Researcher: The nanobody covers a mostly helical patch on a DUF7344 domain-containing protein from Haloferax, where charged side chains flank a valine, a phenylalanine and a histidine.

The target sequence is MVAAAPPRLDEAFDALGNVHRRRLLMGLRRRRRARLDAATRDAAGGGGRDRDRLKVELFHVHLPKLADAGFVEWNRRRGSVACGPRFDEIEPLLRFLDEDAGELSAGGCD

The starting nanobody is QVQLQESGGGLVQPGGSLRLSCAASGTDDFFVVLGWYRQAPGKERELVASINVFGGPLYAESVEGRFTISRDNVKNTLYLQMNSLKPEDTAMYYCRDFITDSWGQGTQVTVSS

Modeller: Every structure and binding outcome here comes from computed models of the complex, not from measurement. Numbering runs sequentially along each chain, without an antibody scheme.

Researcher: What about Ile51→Arg/Asn52→Thr/Phe98→Ser in the binder? In CDR2, Ile51 grazes target His60, while Asn52 packs against it and hydrogen-bonds to it. In CDR3, Phe98 rests on target Arg53 and Val56, with a backbone hydrogen bond to Arg53.

Modeller: Predicted affinity falls, and no reliable pose emerges. Losing the aromatic ring may matter, but the three edits cannot be separated.

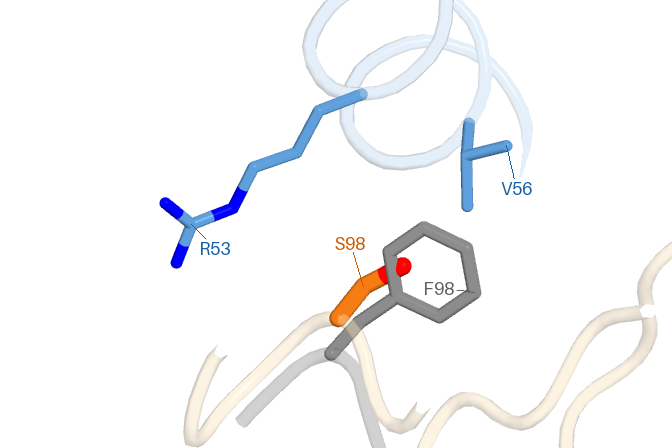
Phe98→Ser beside target Arg53 and Val56, with the old side chain gray, the new one orange and target residues blue. Here and below, any dashes link polar atoms that lie close in one sampled model; only those that persist from model to model count as bonds in the text.

Researcher: And Gly56→Asp/Phe98→Leu/Asp101→Asn? Besides Phe98, this involves CDR2's Gly56, whose backbone hydrogen-bonds to target His60, and CDR3's Asp101, which forms a salt bridge with target Arg53.

Modeller: This is expected to be a weaker binder, with an uncertain placement. Neutral asparagine cannot keep the salt bridge, which may be part of the cost.

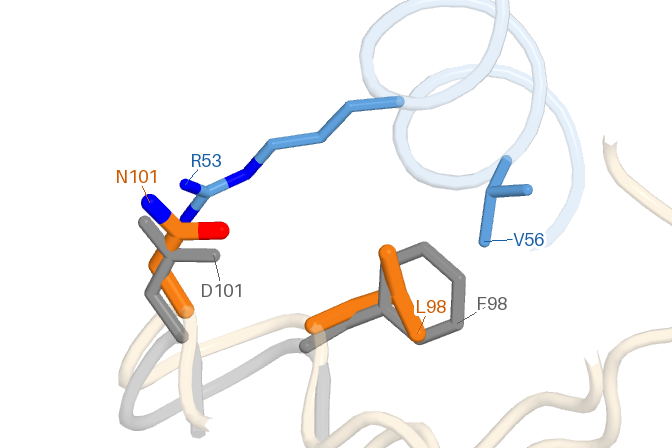
Phe98→Leu/Asp101→Asn with target Arg53 and Val56.

Researcher: What does Asn52→Asp do alone, at the contact with target His60?

Modeller: Predicted affinity rises. The binder's Asp52 keeps the packing and hydrogen bond and adds a salt bridge to target Arg76, although binder Gly56 loses its hydrogen bond. A similar shape with a negative charge seems to suit the nearby arginine. This becomes the parent sequence.

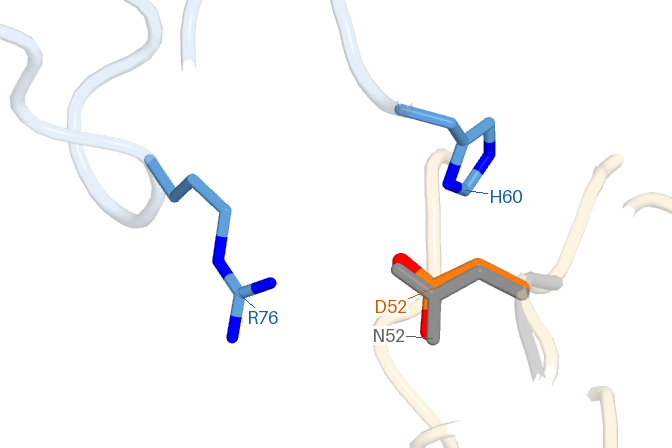
Asn52→Asp with target His60 and Arg76.

Researcher: Phe54→Gly removes a CDR2 ring that has no lasting contact with the target. What happens?

Modeller: Computed binding goes up, and the edit is kept. Glycine makes no steady contact either, so any explanation is indirect; perhaps the loop turns more easily.

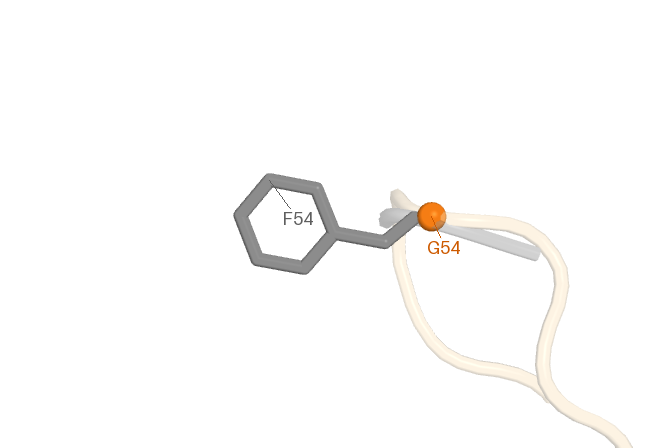
Phe54→Gly, with no target residue near enough to draw.

Researcher: How about Ser50→Ala/Asp52→Glu/Asp101→Glu? CDR2's Ser50 packs on target Val56 and hydrogen-bonds to His60. The binder's Asp52 engages target His60 and Arg76, and its Asp101 pairs with Arg53.

Modeller: Predicted affinity falls sharply, leaving no dependable pose. The charges are preserved, but a hydroxyl disappears and both acids lengthen. Polar contacts need precise geometry, so any of these could be responsible.

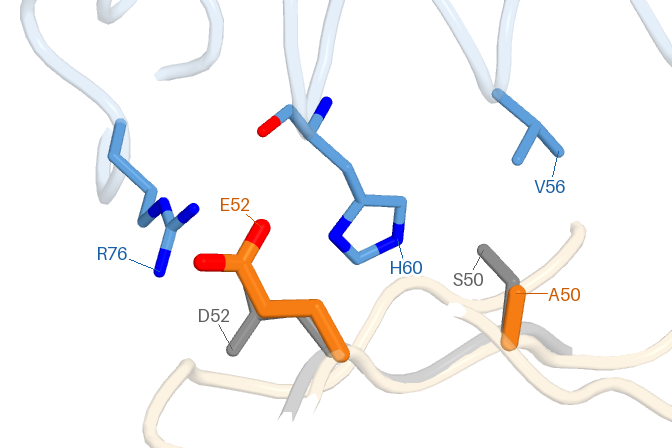
Asp52→Glu/Ser50→Ala laid onto the parent's pose, with target Val56, His60 and Arg76.

Researcher: Binder Gly56 now only brushes target Phe59, His60 and Arg76. What does Gly56→Asn do?

Modeller: It is predicted to boost binding and joins the parent sequence. Asn56 packs against target Arg76, while the binder's Asp52 loses its salt bridge there. The new packing apparently outweighs that loss.

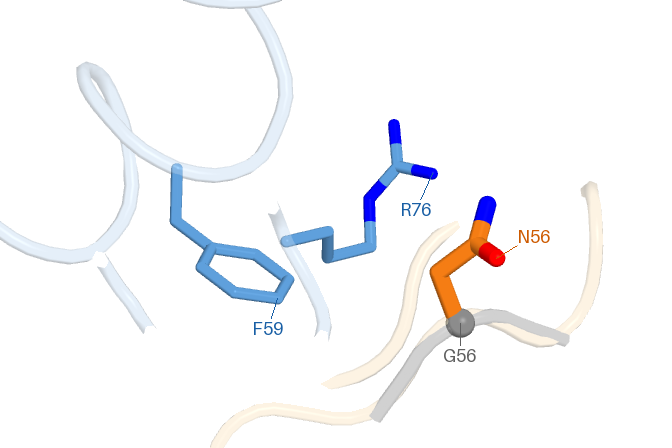
Gly56→Asn with target Phe59 and Arg76.

Researcher: What about Phe98→Tyr? In this parent, the ring lies on target Val56 and the backbone bonds to Arg53.

Modeller: That is expected to hurt. Tyrosine retains both contacts and also packs on target Arg53, so the contacts don't explain the decline. The hydroxyl may be awkward to accommodate.

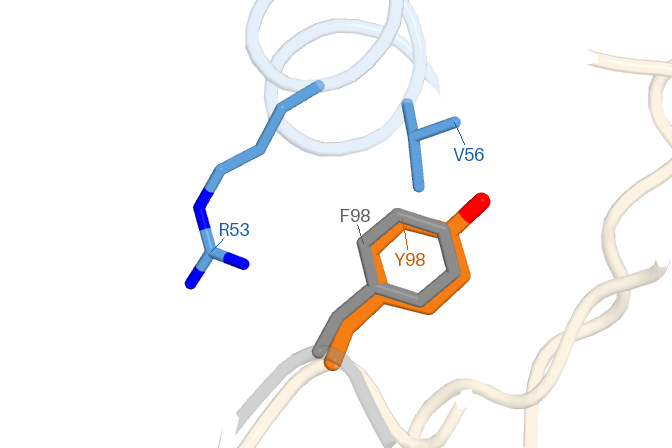
Phe98→Tyr with target Arg53 and Val56.

Researcher: And Asp29→Ile, at a CDR1 position without steady target contact?

Modeller: Computed binding goes down. Isoleucine finds no partner either, and may simply be a poor fit for a loop position that suits a polar residue.

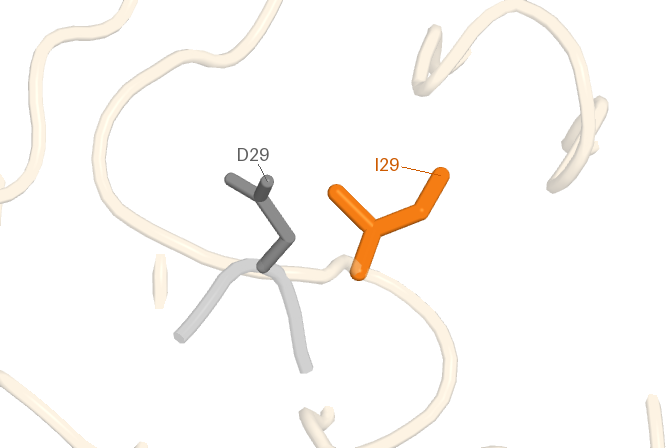
Asp29→Ile, with the old binder laid onto the new pose and no target residue close enough to draw.

Researcher: How does Phe98→Leu fare by itself, replacing the ring against target Val56?

Modeller: Predicted affinity falls. Leucine still touches target Val56 and keeps the backbone bond to Arg53. Taken with tyrosine, this suggests a preference for a flat, wholly nonpolar ring.

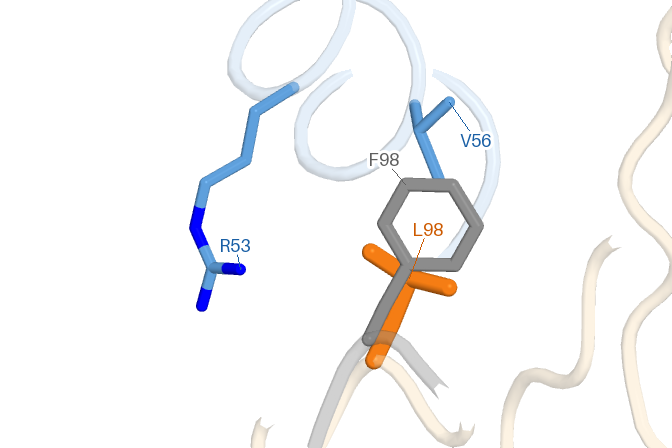
Phe98→Leu with target Arg53 and Val56.

Researcher: Consider Val32→His/Val33→Ile/Ile99→Asn. CDR1's Val33 packs on target His60, while neighbouring Val32 and CDR3's Ile99 make no steady contact.

Modeller: This variant is expected to be a stronger binder, and all three edits carry forward. Ile33 still packs on target His60, and the other two remain without lasting partners. A fuller fit or less exposed hydrophobic surface could help, but no single edit can take the credit.

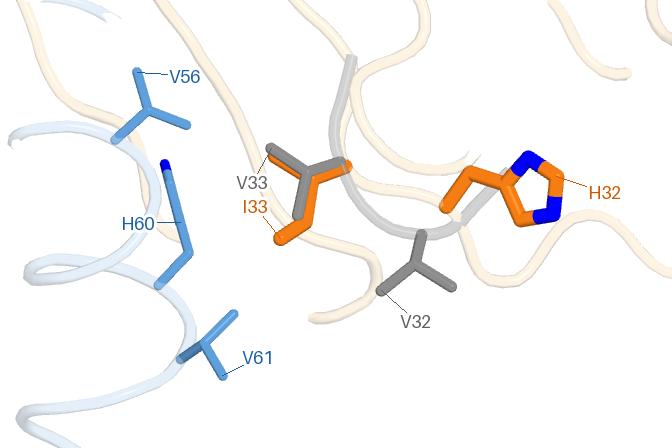
Val33→Ile/Val32→His with target Val56, His60 and Val61.

Researcher: What does Ile51→Lys do, given that the isoleucine only skims target His60?

Modeller: It is predicted to diminish binding. Lysine makes the same faint contact, but the binder's Asp52 loses its hydrogen bond to target His60. Position 51 usually faces a nanobody's core, so a charge there may disturb the loop.

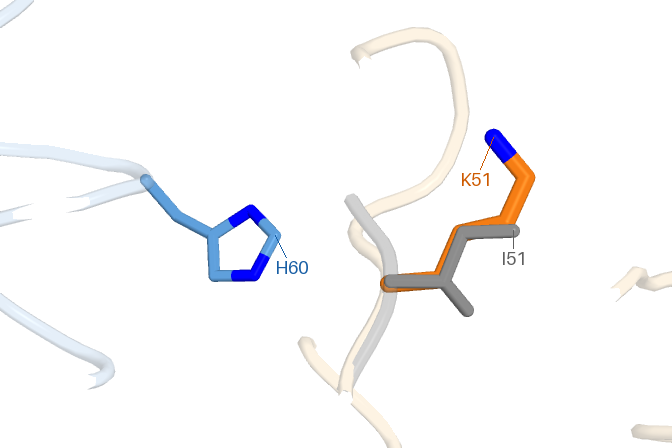
Ile51→Lys with target His60.

Researcher: And Leu58→Asp/Arg96→Lys/Phe98→Arg? CDR2's Leu58 packs against target Lys55, Val56 and Phe59. CDR3's Arg96 sits near the like-charged target Arg53, and Phe98 covers target Arg53 and Val56.

Modeller: Computed binding goes down steeply, and the pose cannot be trusted. Two hydrophobic contact residues become charged, one turning positive beside a target arginine. Both are plausible causes, though neither is isolated.

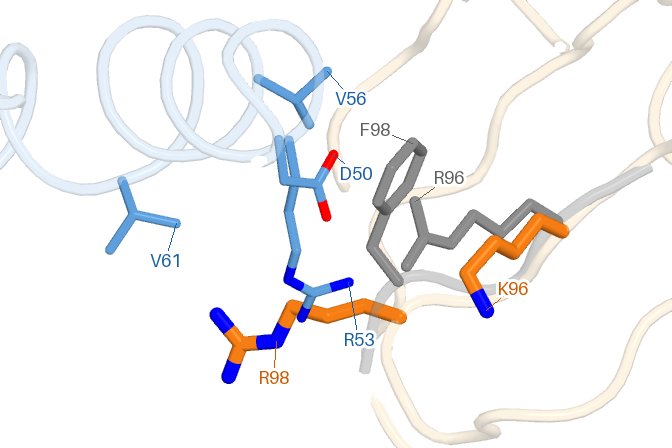
Phe98→Arg/Arg96→Lys laid onto the parent's pose, with target Asp50, Arg53, Val56 and Val61.

Researcher: What about Pro57→Thr in CDR2, where proline makes glancing contact with target Phe59?

Modeller: Predicted affinity is about the same. Threonine touches just as lightly, suggesting that the interface depends little on this side chain. The parent sequence keeps proline.

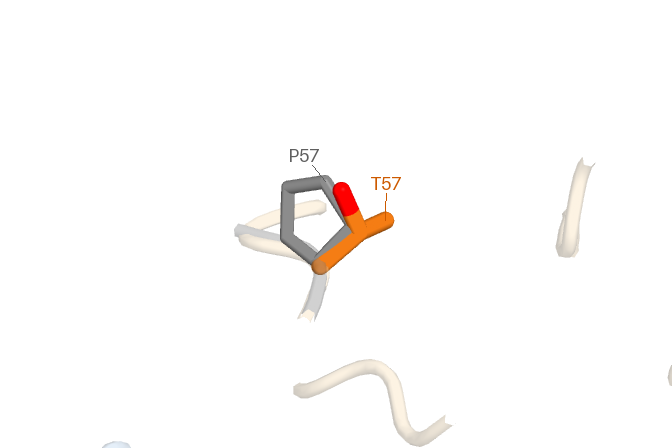
Pro57→Thr, with no target residue near enough to show.

Researcher: And Thr100→Leu, at a CDR3 position lacking a steady target partner?

Modeller: Computed binding is essentially unchanged, so threonine stays. Leucine gains no lasting contact, and its extra hydrophobic surface presumably has nothing to pack against.

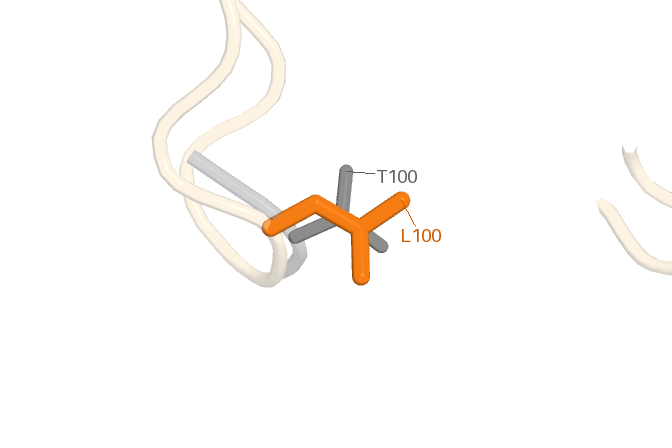
Thr100→Leu, with no target residue within drawing range.

Researcher: How does Leu58→Ile do against target Lys55, Val56 and Phe59?

Modeller: It is expected to be a much weaker binder. Isoleucine keeps target Lys55 and Phe59 and reaches Leu36, but loses Val56. It branches closer to the backbone than leucine, so shape seems to matter here even when size and hydrophobicity match.

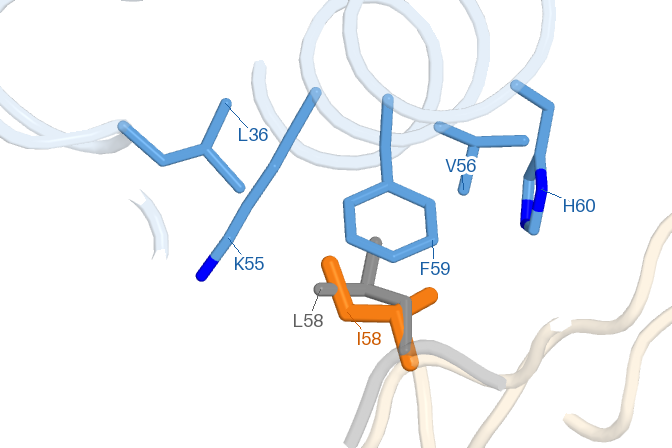
Leu58→Ile with target Leu36, Lys55, Val56, Phe59 and His60.

Researcher: What about Ser50→Gln, where the serine sits against target Val56 and hydrogen-bonds to His60?

Modeller: That is expected to hurt badly, and no convincing pose is found. Glutamine can form hydrogen bonds too, but is probably too long for the space serine occupies.

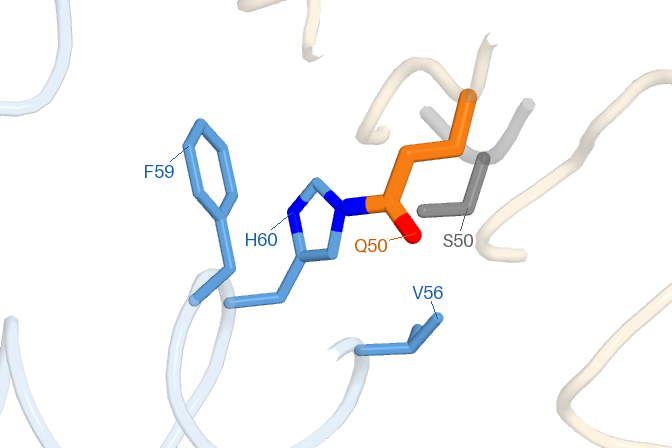
Ser50→Gln with target Val56, Phe59 and His60.

Researcher: Which design comes out best overall?

Modeller: The one carrying Val32→His/Val33→Ile/Asn52→Asp/Phe54→Gly/Gly56→Asn/Ile99→Asn. Its predicted binding is far better than the starting design's, and its interface is modelled with confidence.

Its sequence is QVQLQESGGGLVQPGGSLRLSCAASGTDDFFHILGWYRQAPGKERELVASIDVGGNPLYAESVEGRFTISRDNVKNTLYLQMNSLKPEDTAMYYCRDFNTDSWGQGTQVTVSS

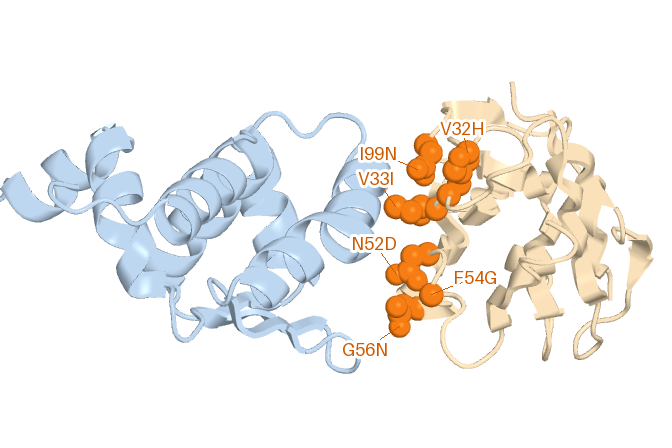
The whole final complex, with the target pale blue, the binder pale orange and the changed side chains as orange spheres.

Researcher: So what does this target want from a binder?

Modeller: The predictions favor closely fitted nonpolar side chains around target Val56: leucine at binder position 58, phenylalanine at 98, and the unedited framework Leu47, whose backbone also bonds to the target's Asp52. Around target His60, they favor a small hydrogen-bonding serine at binder position 50 and aspartate at 52, with Ile33 packing alongside. Binder Asn56 lies against target Arg76, and Asp101 supplies a negative charge for target Arg53. Away from the contacts, they favor glycine at binder position 54 and keeping Asp29.

They argue against a long side chain at binder position 50, lysine at 51, and even the seemingly mild swaps to isoleucine at 58 or to tyrosine or leucine at 98.